Side-chain swaps in a nanobody designed against an AbiEii/AbiGii family nucleotidyl transferase

The target is a nucleotidyl transferase of the AbiEii/AbiGii toxin family from Micromonospora.

Target sequence, possibly one domain of the protein: MPCALTTWLTAPPRTSTSLRPLPCRFPVLAFEDAIGLKVRALHDRAAHRDYIDVRAANERLAWSELERLAARHTAGFALEELADRLGGVTERDSRTFRSYGLTEPQVDELRRWALRWEADIRARLANGETGPTGVPDDDWDTYLDQR

Starting nanobody, numbered sequentially rather than by an antibody scheme: QVQLVESGGGLVQPGGSLRLSCAASGSIYGFPGMGWYRQAPGKQRELVAHILLDGTTEYADSVKGRFTISRDNAKNTVYLQMNSLKPEDTAVYYCNEQLYTRRGGRIIILPEYGSWGQGTQVTVSS

The two are predicted to dock like this:
């Protein structure tokens, strides 16, 4: 993929510092970090937007990659917790999903998507999988310093 | 979307056997479970058997010991082996993508979220 310069150009700077072009590899690192944080939000909070954002990320990354990225950014990452949060989609009000612009069929598909992922995780846990190891917050800081 | 295609129905004598198949397509990540339901004329549709992604199975009391549900995940196909068939087993058999969630240690089946097949007729008579 080419560099994601659009993200940098569409956000006004807060400090009036001039922006210089960054190497292409920096946008790749920012992409994986952004995805890891989105899955962390689903794991820790499971608000309506967290389901929406992670499903969008699943268009590009498999469930296993999303789990791996979440573990890098989530102290105490646990597949059991993610599964519980995914099942929680059935308790989320459709009206709030619709306020983000989803049609009723799209809400139904989002719920089916989350339930399928929950079932996948629980089947893997039943077969003895323990999931990726969570990464402490200081490892996240170390990762950012290397960029 | 999941599309379901049943096959294997037919006419069989009492005591005979049939094997039903339900092939699923259209899902990149598969489906979490599958249920077989049946509906005889004038009766409500009833669950016959289900198998979840983790291998958990349940059977209606009327078919325990005679029917066996199994799945082949490589083919996205679920089978219902029906042995010792009785005239009371005569019905249209439907498969359903059986979505579910686990809440408080209980499994909650959500058939309304899943797709249904078109059905296959099983007739048990002499």
């Amino acid at each position: 993929m080419p560099c994601a310069l659009t993200t940098w150009l569409t956000a006004p700077p807060r400090t009036s510092t001039s922006l210089r072009p960054l190497p292409c590899r920096f946008p790749v690192l920012a992409f994986e970090d952004a995805i890891g944080l989105k899955v962390r939000a689903l794991h820790d909070r499971a608000a309506h937007r967290d389901y929406i954002d992670v499903r969008a990320a699943n268009e590009r990354l498999a469930w296993s990659e999303l789990e791996r990225l979440a573990a890098r950014h989530t102290a105490g990452f646990a597949l059991e917790e993610l599964a519980d949060r995914l099942g929680g989609v059935t308790e989320r009000d459709s009206r709030t999903f619709r306020s983000y612009g989803l049609t009723e069929p799209q809400v139904d598909e989002l719920r089916r998507w989350a339930l399928r992922w929950e079932a996948d995780i629980r089947a893997r846990l039943a077969n003895g999988e323990t999931g990726p190891t969570g990464v402490p917050d200081d490892d996240w800081d170390t990762y950012l310093d290397q960029r | 979307q999941v599309q379901l295609v049943e096959s294997g129905g037919g006419l069989v004598q009492p005591g005979g056997s049939l094997r039903l198949s339900c092939a699923a397509s259209g899902s990149i990540y598969g489906f979490p479970g599958m249920g077989w339901y049946r509906q005889a004329p004038g009766k409500q549709r009833e669950l016959v058997a289900h198998i979840l992604l983790d291998g958990t199975t349940e059977y209606a009391d009327s078919v325990k010991g005679r029917f066996t549900i199994s799945r082949d995940n490589a083919k996205n196909t679920v089978y219902l082996q029906m042995n010792s068939l009785k005239p009371e087993d005569t019905a249209v058999y439907y498969c359903n993508e059986q979505l579910y969630t686990r809440r408080g240690g209980r499994i909650i089946i959500l058939p309304e979220y899943g797709s249904w097949g078109q059905g296959t007729q099983v007739t048990v008579s002499s």

All structures and binding effects described here are computational predictions, not experimental measurements.

1. The first variant combines F31I in CDR1 with T57I in CDR2 and is predicted to improve binding. Neither position touches the target steadily before or after the swaps. Elsewhere, binder D54 loses contact with target A123, and binder Y113 with target R111. The contacts do not explain the gain, and neither swap can be credited alone. This variant becomes the parent sequence.

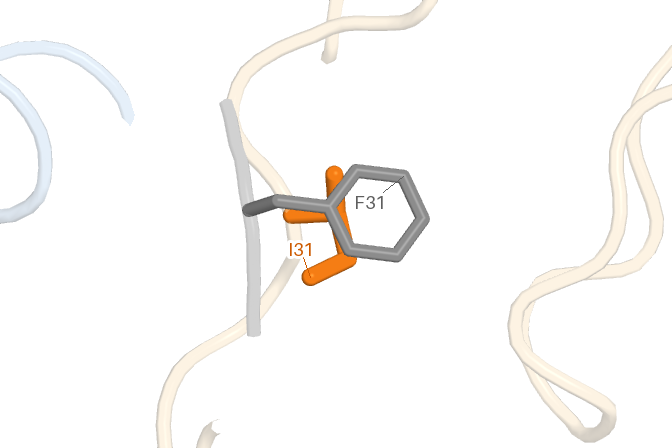
The F31I swap, with the old side chain in gray and the new in orange; target residues, blue in the close-ups, are too distant to appear here. In every panel, a dashed line is a polar contact in that particular model; the description keeps to bonds found in a majority of the models.

2. Pairing Y29T in CDR1 with T101L in CDR3 is predicted to impair binding severely. Binder Y29 lies against target W63 and hydrogen-bonds to target N58, whereas the shorter threonine only grazes target W63 and R116. Leucine at 101 reaches target G87 and L115 but cannot reproduce the threonine's hydrogen bond to target E118. Binder R102 and R103 also lose hydrogen bonds. A few new contacts apparently fail to offset this damage in two loops, and the parent sequence is retained.

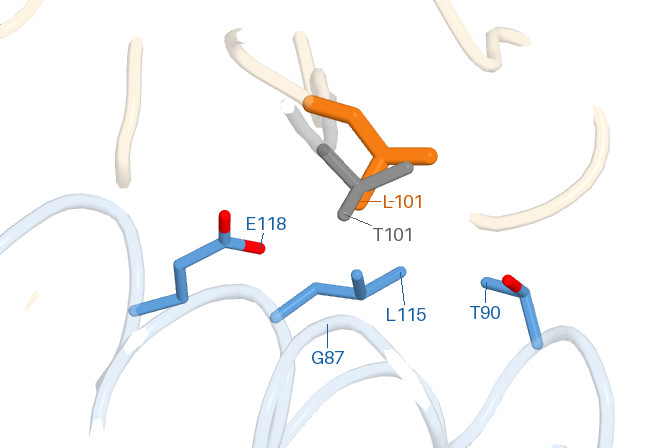
T101L with target G87, T90, L115 and E118.

3. P32G in CDR1 together with R103G in CDR3 is predicted to be strongly deleterious. In the parent sequence, P32 rests on target R116 and A119, while R103 forms a salt bridge with target E91 and a hydrogen bond to the backbone of target D84. Neither glycine keeps a steady contact. Glycine also makes loops more flexible, which may add to the cost. Both swaps are discarded.

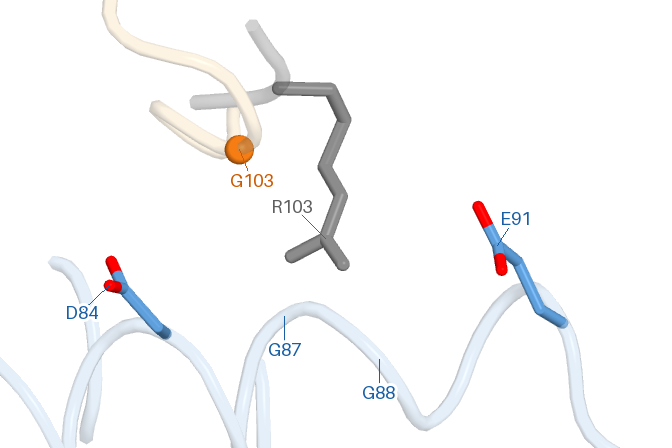
R103G with target D84, G87, G88 and E91.

4. For P32A in CDR1 with Y113S in CDR3, the predicted effect is deleterious. Alanine only brushes target A119, and serine gives up the tyrosine's contact with target L115 for a marginal one with R112. The nanobody shifts, gaining some contacts but losing the salt bridge from its E97 to target R116, along with the contacts of its Y29 and Y100. The smaller side chains may be unable to hold the original orientation. The parent sequence stands.

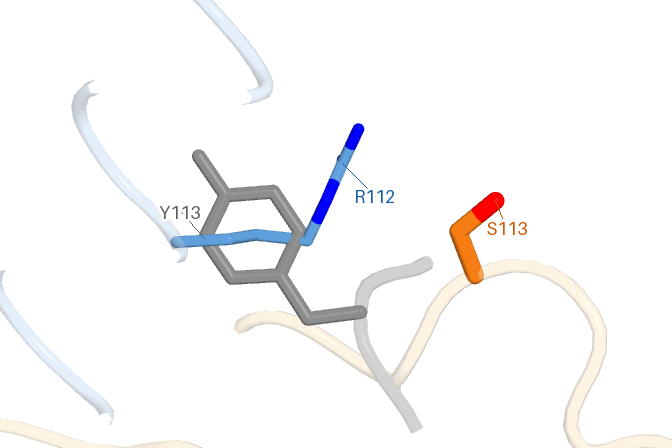
Y113S near target R112, with the old binder superimposed on the new pose.

5. The single CDR3 swap T101K is predicted to impair binding. Lysine hydrogen-bonds to target T90 and forms a salt bridge with target E91, but the threonine's hydrogen bond to target E118 disappears. A short side chain bonded to E118 thus seems more valuable than a long, flexible one with other polar partners. Threonine is kept.

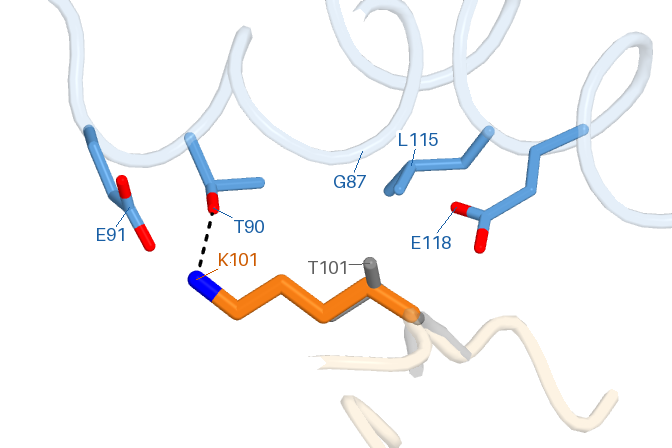
T101K with target G87, T90, E91, L115 and E118.

6. At the same position, T101H is predicted to be deleterious. Histidine sits against target G87 and makes no hydrogen bond to target E118, while nearby binder R103 loses its bond to the backbone of target D84. Hydrogen-bonding capacity alone appears insufficient here, probably because the donor must also have the right reach and direction. The parent sequence is unchanged.

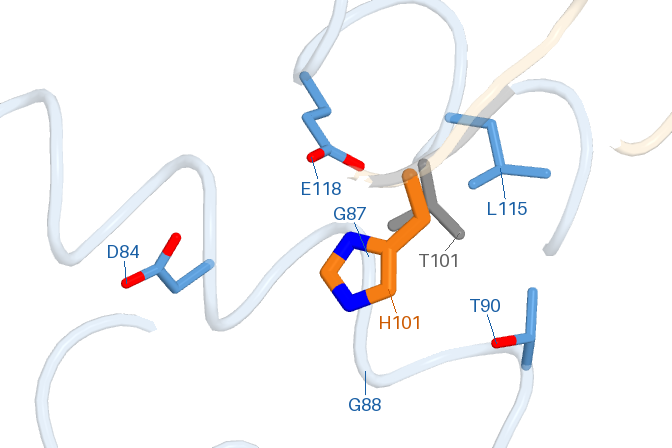
T101H with target D84, G87, G88, T90, L115 and E118.

7. G114A, near the end of CDR3, is predicted to be beneficial. Neither glycine nor alanine makes steady contact with the target. However, the adjacent binder Y113 now lies against target R111 and hydrogen-bonds to it, and binder L99 gains contact with target L115. Alanine restricts the backbone more than glycine, so it may act indirectly by steadying the loop. The swap joins the parent sequence.

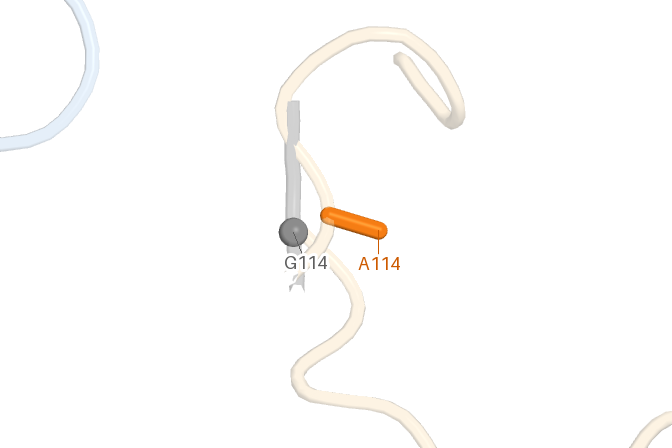
G114A, with no target residue near enough to be drawn.

8. Combining the CDR3 swaps R102Q and Y113H is predicted to impair binding. Glutamine preserves the backbone hydrogen bond to target E118 and the contact with target R122, while removing a positive charge close to that arginine. Histidine, however, makes only glancing contact with target R111 and R112, where tyrosine hydrogen-bonds to both and also touches L115. Position 113 is the likelier source of the loss, although the pair does not isolate it. Neither swap is adopted.

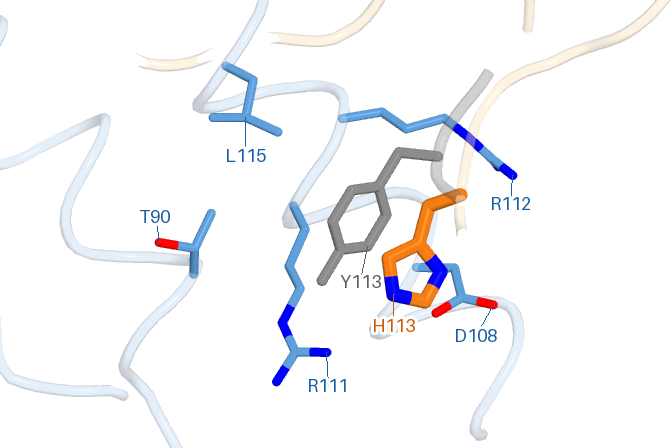
Y113H with target T90, D108, R111, R112 and L115.

9. With L99F in CDR3, binding is predicted to improve. Phenylalanine keeps the leucine's contacts with target R112 and L115 and extends to R116. A broad aromatic ring plausibly suits this helical surface, where a leucine and the long side chains of two arginines offer room for close contact. Binder R103 also settles against target E91, although binder Y29 loses its hydrogen bond to target N58 and binder P32 its contact with target A119. F99 is carried forward in the parent sequence.

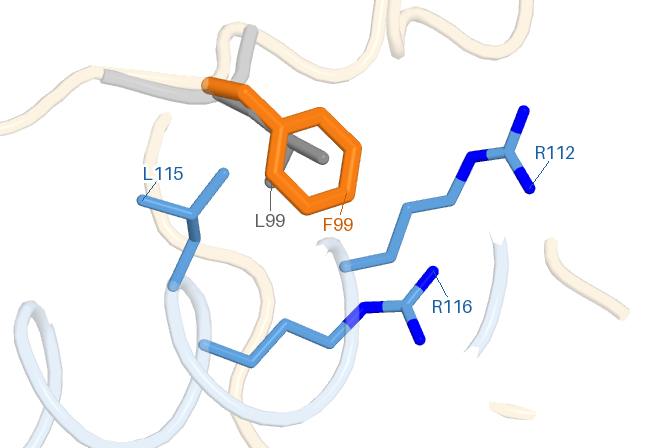
L99F with target R112, L115 and R116.

10. The CDR3 swap Y113R is predicted to be deleterious. Tyrosine spans target R111, R112 and L115. Arginine keeps contact with R112 and gains a salt bridge to target E109, but brings positive charge close to target R112 and R116. The pose moves, binder D54 and Y100 lose their contacts, and binder R102 loses its backbone bond to target E118. Repulsion and the missing ring probably outweigh the new ion pair, and tyrosine stays.

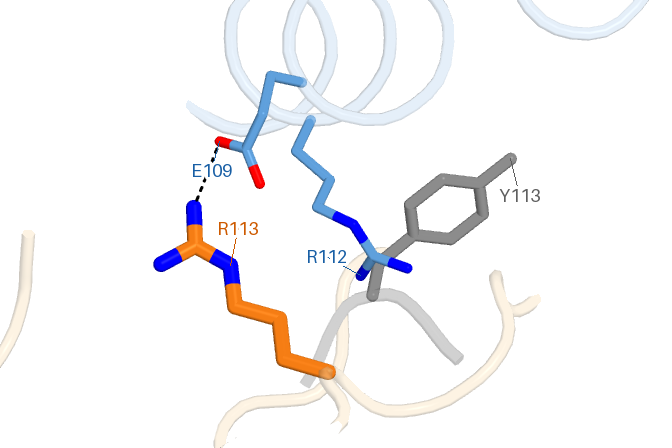
Y113R with target E109 and R112, the old binder overlaid on the new pose.

11. Swapping adjacent CDR3 residues, T101Y and R102E, is predicted to impair binding substantially. Glutamate turns the like-charge pairing with target R122 into a salt bridge, but tyrosine touches target T90 instead of bonding to E118. The nanobody is repositioned, separating its Y100 from target A119 and its Y113 from target L115. The loss is consistent with the other replacements of T101, though the effect of R102E alone is unknown. The parent sequence is retained.

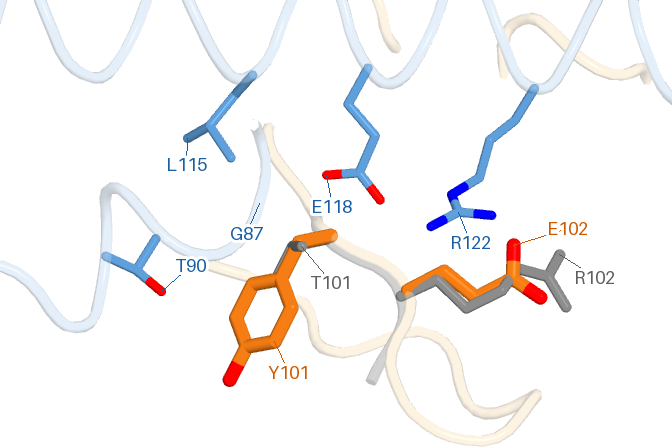
T101Y and R102E with target G87, T90, L115, E118 and R122.

12. A strongly deleterious effect is predicted for P32Y in CDR1 with Y100R in CDR3. The parent residues lie against target R116 and A119, respectively. The new tyrosine merely skims target R122, and the arginine skims target L115 and E118. Binder Y29, L53 and D54 also lose contacts, suggesting that the new side chains fit poorly enough to disturb CDR1 and CDR2. The variant is set aside.

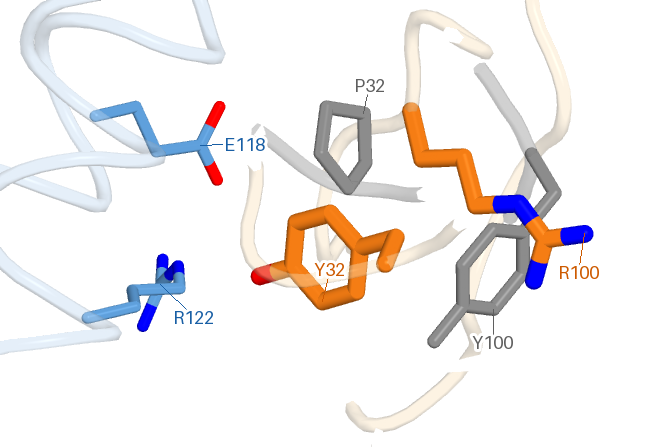
P32Y and Y100R with target E118 and R122, the old binder superimposed on the new pose.

13. L53Y in CDR2 plus T101D in CDR3 is predicted to impair binding markedly. Leucine covers target A119 and A123, whereas the bulkier tyrosine touches only A123. Aspartate lies against target G87 and replaces the hydrogen bond to target E118 with a negative charge near that glutamate. Poorer nonpolar fit and repulsion could both contribute. Neither swap enters the parent sequence.

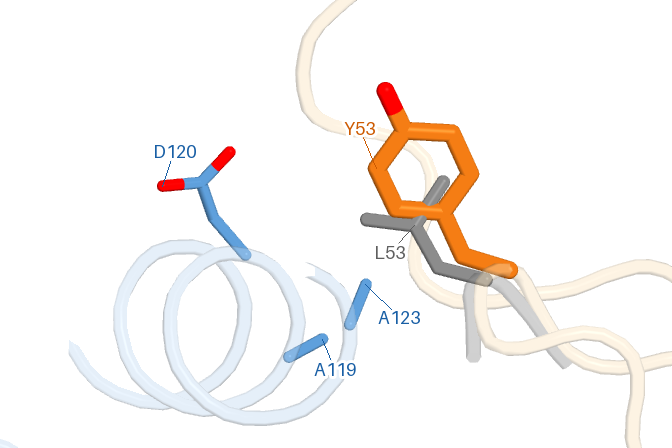
L53Y with target A119, D120 and A123.

14. Together, the CDR3 swaps Y100H and Y113W are predicted to be deleterious. Histidine retains only a faint contact with target A119 and grazes L115 and E118. Tryptophan reaches target T90 and keeps R111 and L115, but loses both the side-chain contact and the backbone hydrogen bond with R112. Binder L110 also parts from target L115, and binder R103 fits less closely against target E91. Aromatic character alone seems insufficient for this pair of positions, and both tyrosines are kept.

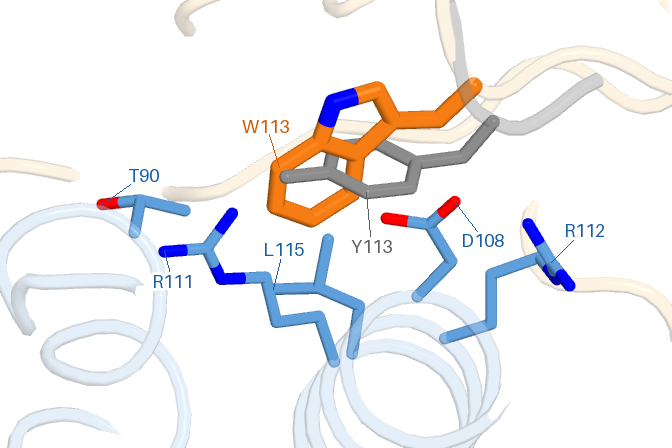
Y113W with target T90, D108, R111, R112 and L115.

15. On its own, Y113L in CDR3 is predicted to impair binding. Leucine touches target D108, R111 and R112 and keeps the backbone bond to R112, but no longer reaches L115. The pose changes: binder Y29 moves from target W63 to A123, binder G30 forms a backbone bond with target D120, and binder D54 and Y100 lose their contacts. The tyrosine ring may therefore help orient the whole nanobody. The parent sequence stands.

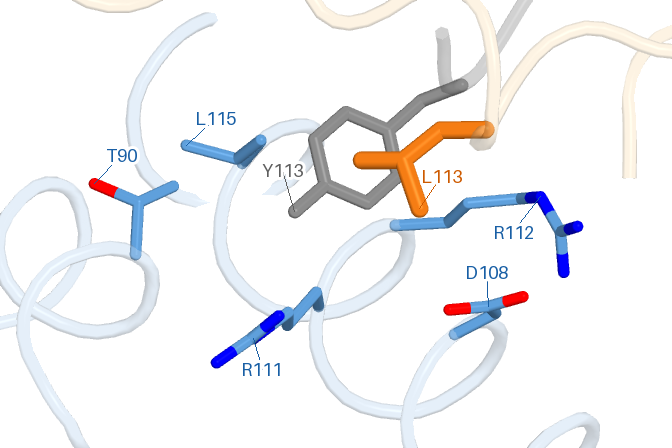
Y113L with target T90, D108, R111, R112 and L115.

The best design is variant 9, which carries F31I, T57I, L99F and G114A. It is predicted to bind far better than the starting nanobody, and its interface is modelled with confidence.

Final sequence: QVQLVESGGGLVQPGGSLRLSCAASGSIYGIPGMGWYRQAPGKQRELVAHILLDGTIEYADSVKGRFTISRDNAKNTVYLQMNSLKPEDTAVYYCNEQFYTRRGGRIIILPEYASWGQGTQVTVSS

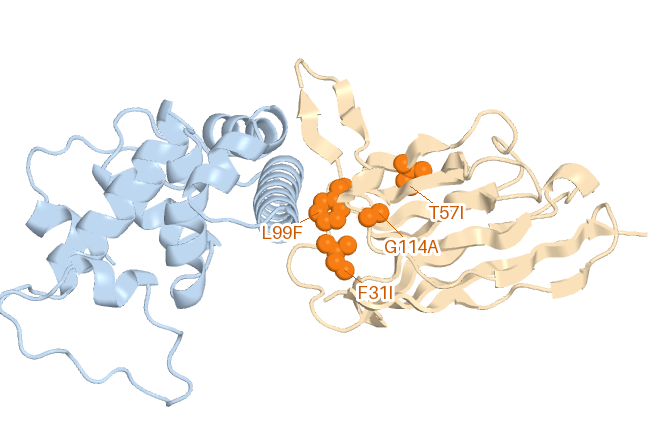
The final complex, with the target in pale blue, the nanobody in pale orange and the side chains that differ from the start as orange spheres.

The predictions favor a binder whose CDR3 covers the target helix running from R111 to A123. Binder position 99 prefers phenylalanine to leucine against target R112, L115 and R116, and position 113 favors tyrosine across target R111, R112 and L115. Position 101 favors threonine, whose small hydroxyl side chain bonds to target E118; every replacement tried loses that bond. Alanine is preferred to glycine at 114, and the isoleucine pair at 31 and 57 is favored, all without steady target contact.

Support comes from binder Y29 on target W63, P32 on R116, L53 and Y100 on A119, and L110 on L115, with salt bridges from binder E97 to target R116 and binder R103 to target E91. These positions are changed only in pairs or not at all, so their individual importance is less certain. The predictions argue against trimming contact residues to glycine, placing positive charge at 113 among the target's arginines, or trading the E118 hydrogen bond for extra contacts or a new salt bridge.